Scientist: A tryptophan stands out at this site, on a target helix it shares with two phenylalanines. The target is a CBS domain-containing protein from Ostreococcus: MVPTCRDFMTPARACITATTDDTIESVVHALAYDGVGCVCVLDAGKPVGVVTKADALEWWLEKLPMDCACGAVANKAVIQASPWMTRDEVSAVLMRNRVHHVAVTDRDGVFVGLVSAWDIAREVGRAYELPFWQEFFERVRQPRLRGSRPTRSSAPAA

The starting design is a 64-residue minibinder: PDFILLILEVINMMFVLGITKKEANELGKQLLDAYDSAETDEEAEEKLKKVLDKAKKKQEKKQQ

Predicted complex (target, then binder):
Amino acid sequence: MVPTCRDFMTPARACITATTDDTIESVVHALAYDGVGCVCVLDAGKPVGVVTKADALEWWLEKLPMDCACGAVANKAVIQASPWMTRDEVSAVLMRNRVHHVAVTDRDGVFVGLVSAWDIAREVGRAYELPFWQEFFERVRQPRLRGSRPTRSSAPAA
Amino acid sequence: PDFILLILEVINMMFVLGITKKEANELGKQLLDAYDSAETDEEAEEKLKKVLDKAKKKQEKKQQ
Repeated sequence: MVPTCRDFMTPARACITATTDDTIESVVHALAYDGVGCVCVLDAGKPVGVVTKADALEWWLEKLPMDCACGAVANKAVIQASPWMTRDEVSAVLMRNRVHHVAVTDRDGVFVGLVSAWDIAREVGRAYELPFWQEFFERVRQPRLRGSRPTRSSAPAA
Repeated sequence: PDFILLILEVINMMFVLGITKKEANELGKQLLDAYDSAETDEEAEEKLKKVLDKAKKKQEKKQQ
């Protein structure tokens, strides 16, 4: 049986979120220091934006005051999926919309989790037992340093 | 380069074209080797697209 978003998503409790009343400073702080790729902005539990580091750079270039409420600037259509959407279906949603994350919402539109392209890649690697794919995905996630090859084979973290 | 969208394209090819587990692992090795041989992200993207295009053509011929 093909897994659904409920089976592999990052649940809402494990996501870094903000409310619309939180300042853009607090969102930037989360992106800079809490080790997250995005912050999901919620209005009464419903997603109204997904903010990335690139979005924060745009805020800086626009010279927005740091005490600005993030709800005032995070009003983009959030690409959404249902918890019962299959991994194949949500992969197509990511591709079609050219986004790296999709918010998972229940029937009332309440945020229950997040699916990233990396969640899809991890799920494929697990389901098909494809170790070269897992290694490939990990290499792509890491930034290149100075364009040189690694000088030794990868070793697991201690 | 948006390697994440490329990865999703590869994943969708696996789902749609129904390649075997052995073929998928061979493709994964080819992608890893291509990525590791590149010195820049632009070179890596070019090499990865070549590997993917070759795999797509191979699978399309097998289904005819």

Colleague: That is the target's Trp133. Every residue we discuss from 87 upward is the target's, and lower numbers are the binder's. The structures and all effects on binding are computed predictions, not measurements.

Scientist: What does L8F do? Leu8, in helix 1, sits against Leu94, Met95, Ala117 and Ile120.

Colleague: It underperforms the starting design in silico, and the binder cannot be placed reliably. The ring is probably too bulky for that hydrophobic pocket.

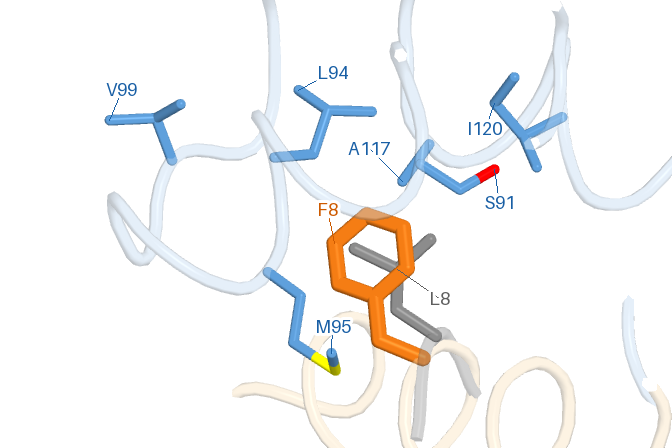
L8F, with the old side chain gray, the new one orange, and target residues including Leu94, Met95 and Ile120 blue. Only one of the repeated predictions is pictured each time, with dashes for its possible hydrogen bonds; some don't hold up in repeat predictions, and the text doesn't count them.

Scientist: And Y35F? In helix 2, Tyr35 touches Phe136, Arg139, Val140 and Arg144, with a backbone hydrogen bond to Arg144.

Colleague: The predicted effect is neutral, so tyrosine stays. Phenylalanine keeps all those contacts, suggesting the hydroxyl adds little.

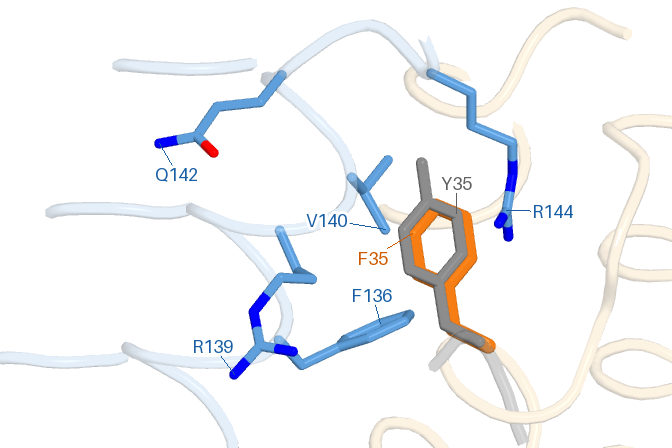
Y35F beside the target's Phe136, Val140 and Arg144.

Scientist: Ala38, in a loop, also has a backbone hydrogen bond to Arg144. What about A38I?

Colleague: It ranks lower, with no trustworthy placement on the target. A bulky, branched side chain may distort the loop.

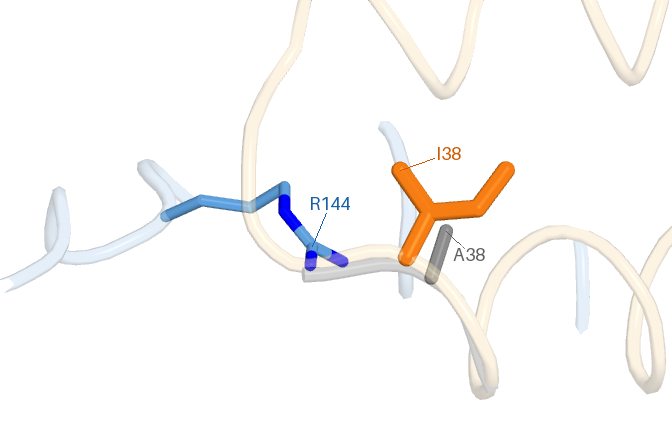
A38I beside the target's Arg144.

Scientist: How does L32P fare? Leu32 lies in helix 2 against Glu135, Phe136 and Arg139.

Colleague: It outperforms the start by a wide margin in silico and becomes the running best. Pro32 touches only Phe136, while Val10 gains Phe137 and Ile11 gains Ser91 and Ala117, though some contacts near the binder's N-terminus go. Proline usually disrupts helices, but here it may let the binder settle differently.

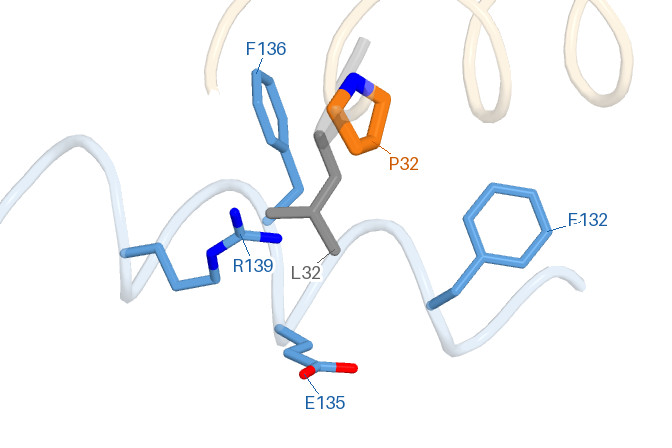
L32P near the target's Glu135, Phe136 and Arg139.

Scientist: With Pro32 carried forward, what does N12H do? Asn12 rests on Met95.

Colleague: The predicted effect is negative. His12 hydrogen-bonds to Ser91 and the Asp88 backbone, but Ile4 and Ile7 leave Trp118. The new polar bonds may not repay that lost packing.

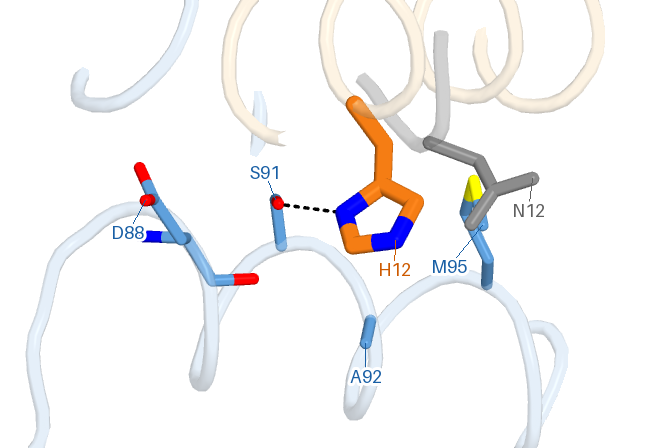
N12H among the target's Asp88, Ser91 and Met95.

Scientist: Leu5 only grazes His100 here. What about L5Q?

Colleague: It is expected to reduce affinity. Gln5 reaches Arg98 and bonds to the Val99 backbone, while Ile7 loses Trp118 and Leu8 loses Met95. Perhaps a polar side chain draws helix 1 off its hydrophobic seat.

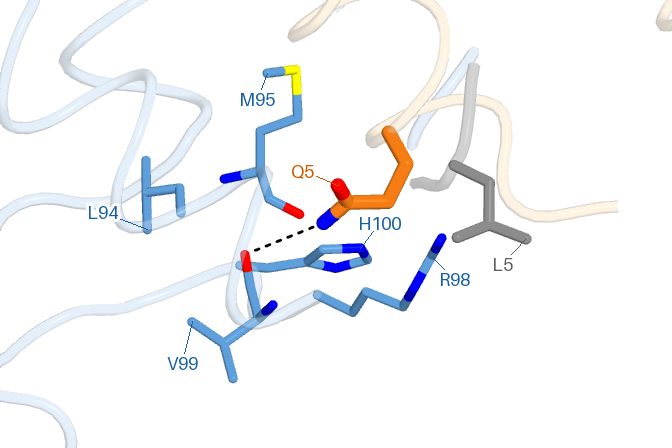
L5Q near the target's Arg98, Val99 and His100.

Scientist: Take A24V with N25F. Ala24 touches Tyr128 and has a backbone hydrogen bond to Trp133, and Asn25 touches Leu130.

Colleague: The pair ranks lower than the running best. Both positions keep their packing partners, but the binder shifts and the Trp133 bond disappears. Added bulk at either position could be responsible.

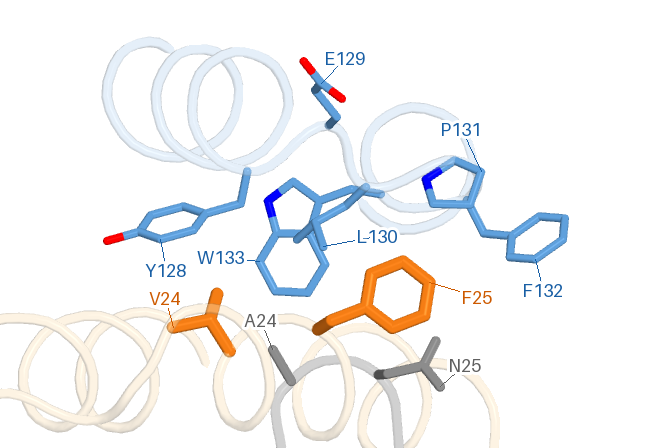
A24V and N25F near the target's Tyr128, Leu130 and Trp133.

Scientist: What if A24V comes with F15W? Phe15 contacts Arg87, Asp88, Ile120, Glu123, Val124 and Ala127.

Colleague: That is predicted to destabilize the complex. Trp15 hydrogen-bonds to Tyr128 but loses Glu123 and Ala127, the binder moves, and Val24 again lacks the Trp133 bond. Either larger residue may fit poorly.

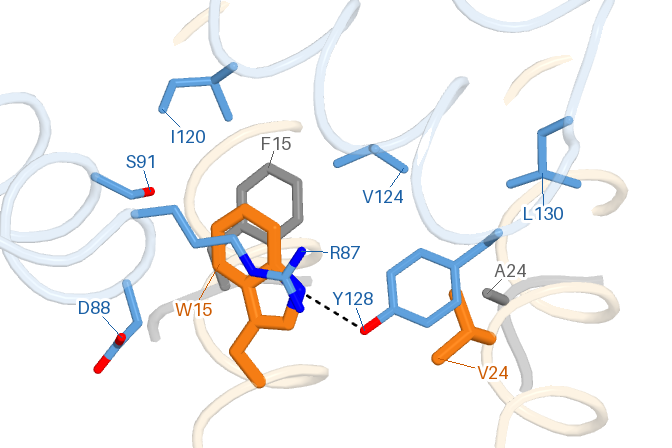
F15W and A24V with the target's Arg87, Val124 and Tyr128.

Scientist: And F15L in that same patch, together with F3Y? Phe3 leans on Val140.

Colleague: This variant ranks far lower. Tyr3 still meets Val140, whereas Leu15 retains only Asp88 and Val124. Losing the broad ring at 15 is a plausible cause, though neither change is isolated.

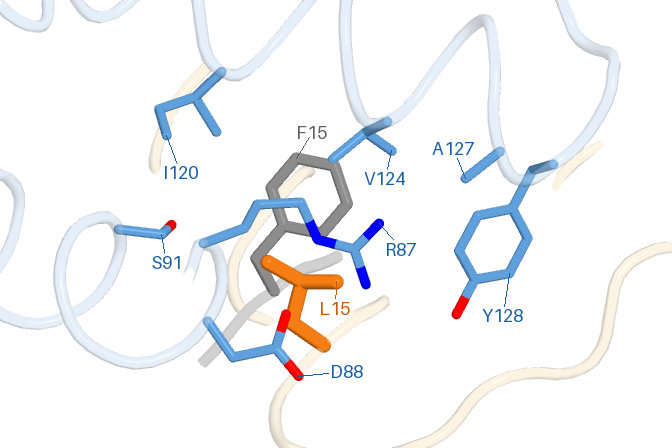
F15L among the target's Arg87, Asp88 and Val124.

Scientist: What about F3P with I19V? Phe3 has that Val140 contact, and Ile19, in a loop, meets Tyr128 through packing and a backbone hydrogen bond.

Colleague: Together they are expected to enhance affinity greatly, and both join the running best. Pro3 has no lasting target contact, and Val19 keeps both Tyr128 interactions. The binder shifts, so Asp2 bonds to His100, Ile4 reaches Val140 and Leu5 meets Arg98, while Val10 leaves Trp133 and Phe137. The new seating may explain the gain, but neither change can take sole credit.

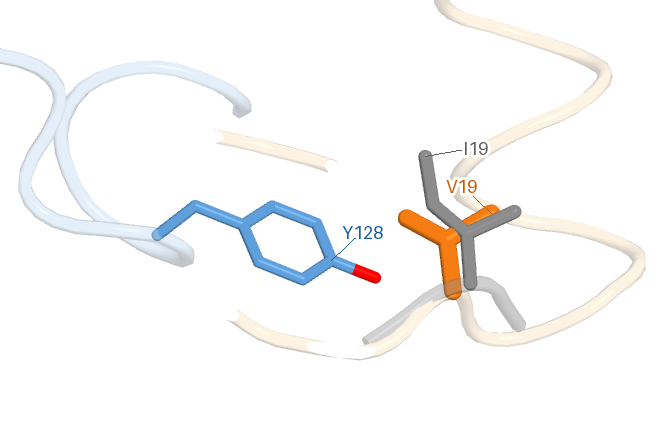
I19V beside the target's Tyr128, with the old binder laid onto the new pose.

Scientist: Phe15 now touches Arg87, Asp88, Glu123 and Val124. How does F15Y do?

Colleague: It underperforms in silico. Tyr15 bonds to the Val124 backbone but loses Glu123, and Met14 loses its backbone bond to Tyr128. Accommodating the hydroxyl may displace this end of helix 1.

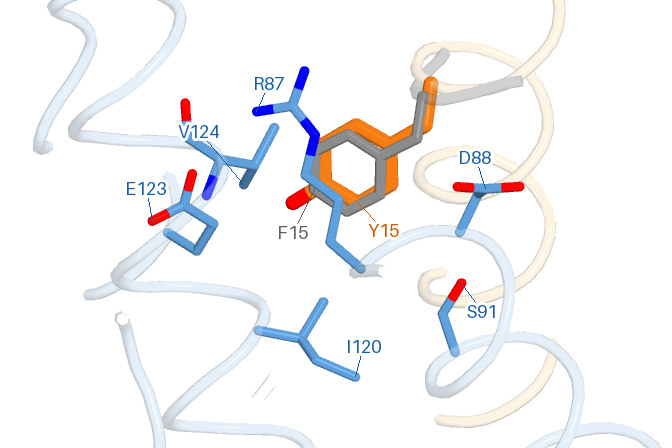
F15Y near the target's Arg87, Glu123 and Val124.

Scientist: Consider L5Q with Y35H. Leu5 now lies against Arg98 and His100, and Tyr35 against Phe136, Val140 and Arg144.

Colleague: The predicted effect is strongly negative. Gln5 loses His100, and His35 trades packing against Arg144 for another hydrogen bond to it. Both positions become more polar, which probably suits these contacts poorly.

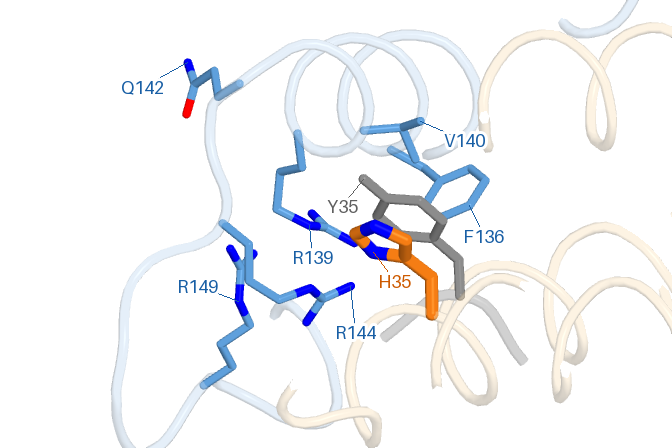
Y35H near the target's Phe136, Val140 and Arg144.

Scientist: And L5Q with L6V, where Leu6 has no consistent target contact?

Colleague: That ranks lower. Val6 also stays clear of the target, while Gln5 bonds to the backbones of Leu94 and Val99 but loses His100. Every variant with Gln5 falls behind, suggesting that leucine's packing is worth more than such bonds.

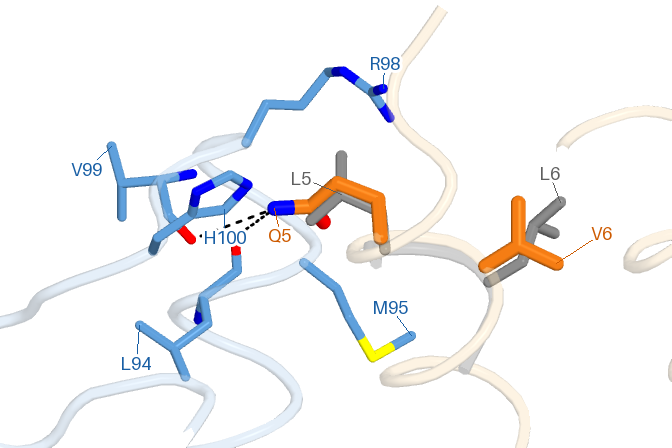
L5Q and L6V with the target's Leu94, Arg98 and Val99.

Scientist: Gly28, in helix 2, just brushes Trp133. What happens with G28K?

Colleague: It is predicted to destabilize the complex severely. Lys28 forms a salt bridge with Glu129 and touches Phe132, but Asn12 and Lys21 lose their bonds to the backbones of Asp88 and Tyr128, respectively. A long side chain may wedge apart surfaces that glycine lets approach.

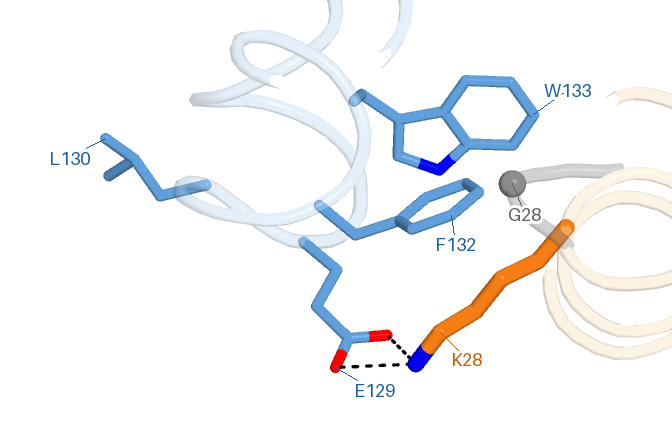
G28K beside the target's Glu129, Phe132 and Trp133.

Scientist: What about N12H with P32E? Asn12 now bonds to Ser91 and the Asp88 backbone and touches Met95, while Pro32 meets Trp133 and Phe136.

Colleague: The ranking is essentially unchanged, so neither is kept. Glu32 loses Trp133 but forms a salt bridge with Arg139, and His12 loses the Ser91 bond while adding Ala92. Since N12H alone ranks lower in an earlier design, the two effects might offset each other.

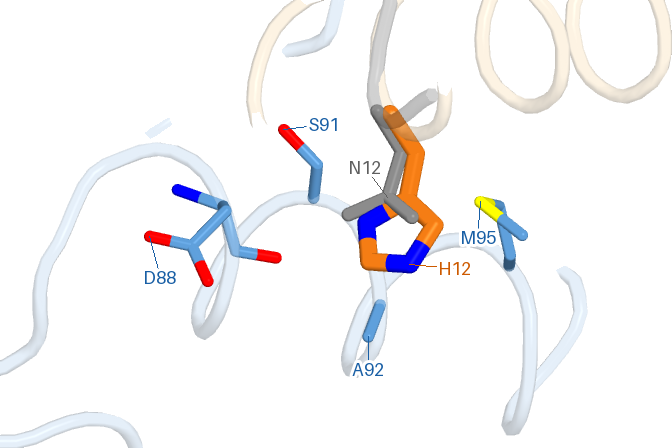
N12H with the target's Asp88, Ser91 and Ala92.

Scientist: How about A24V with E39R? Ala24 rests on Tyr128, and the loop residue Glu39 skims Arg144, Gly147 and Arg149.

Colleague: Expected affinity drops sharply. Val24 adds Leu130, and Arg39 only grazes Arg144. A positive charge near the target's arginines could be repelled, but Val24 appears only in lower-ranking variants and may share the blame.

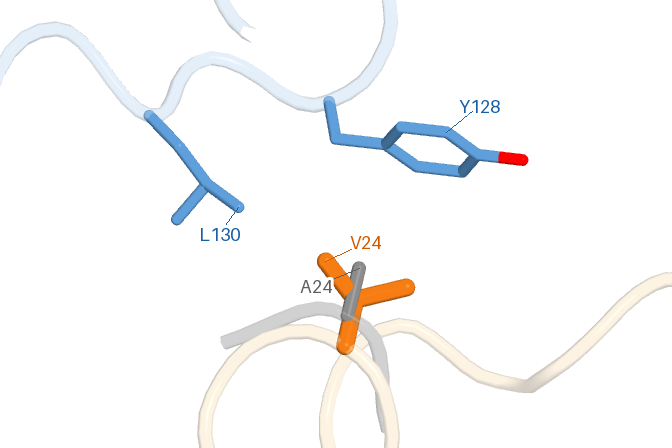
A24V beside the target's Tyr128 and Leu130.

Scientist: And L8K with L31K? Leu8 sits among Leu94, Ala117 and Ile120, and Leu31 lies on Trp133.

Colleague: The variant underperforms badly in silico, and no dependable binding arrangement emerges. Burying charge against hydrophobic surfaces is probably costly, at either position or both.

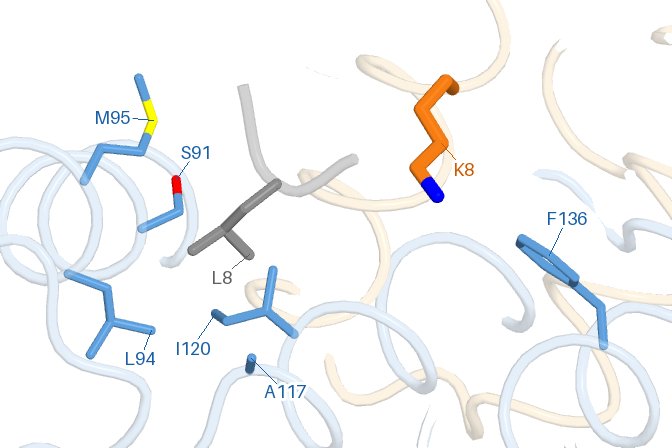
L8K near the target's Leu94, Ala117 and Ile120, with the variant laid onto the earlier design's pose.

Scientist: What does Y35H do alone, where tyrosine covers Phe136, Val140 and Arg144?

Colleague: It ranks lower. His35 keeps those partners and adds a hydrogen bond to Arg144, so its own contacts don't explain the drop. Given the neutral result for phenylalanine, a larger, less polar ring seems preferable.

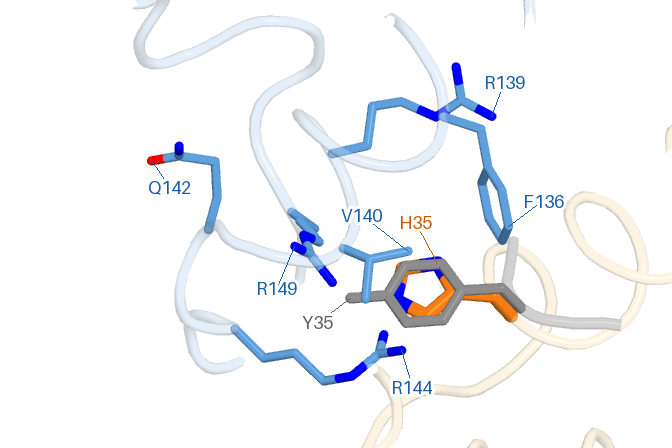
Y35H with the target's Phe136, Val140 and Arg144.

Scientist: So which design is best overall?

Colleague: The one carrying F3P, I19V and L32P, which ranks far higher than the start and has a confidently predicted interface: PDPILLILEVINMMFVLGVTKKEANELGKQLPDAYDSAETDEEAEEKLKKVLDKAKKKQEKKQQ

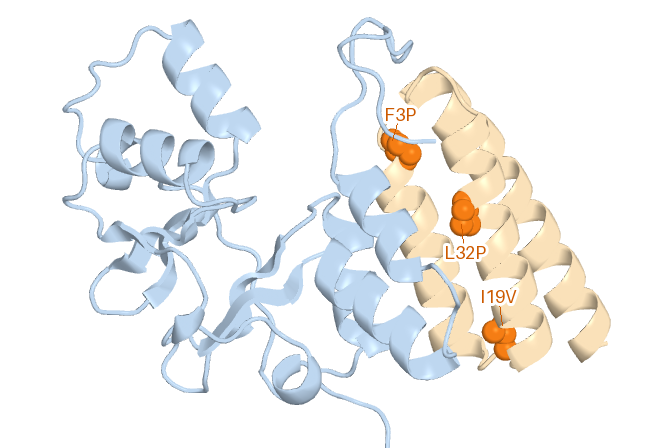
The whole final complex, with the target pale blue, the binder pale orange and the side chains changed by F3P, I19V and L32P as orange spheres.

Scientist: What does this target want from a binder?

Colleague: The predictions favor a closely fitted hydrophobic face on helix 1: leucine at 5 against Arg98 and His100, leucine at 8 among Leu94, Ala117 and Ile120, and phenylalanine at 15 against Arg87 and Val124. On helix 2, they favor small residues at 24 and 28, leucine at 31 on Trp133, proline over leucine at 32, and tyrosine or phenylalanine at 35. Pro3 and Val19 are favored as a pair, and the evidence for 24 and 31 also comes only from combined changes.

Around that core, the modelled interface has Asn12 bonding to Ser91, Lys21 pairing with Glu129, Asp36 with Arg139, and Asp41 with Arg144. The predictions argue against extra bulk at 8, 28 or 38, against charge on the hydrophobic face, and against giving up packing to gain a hydrogen bond.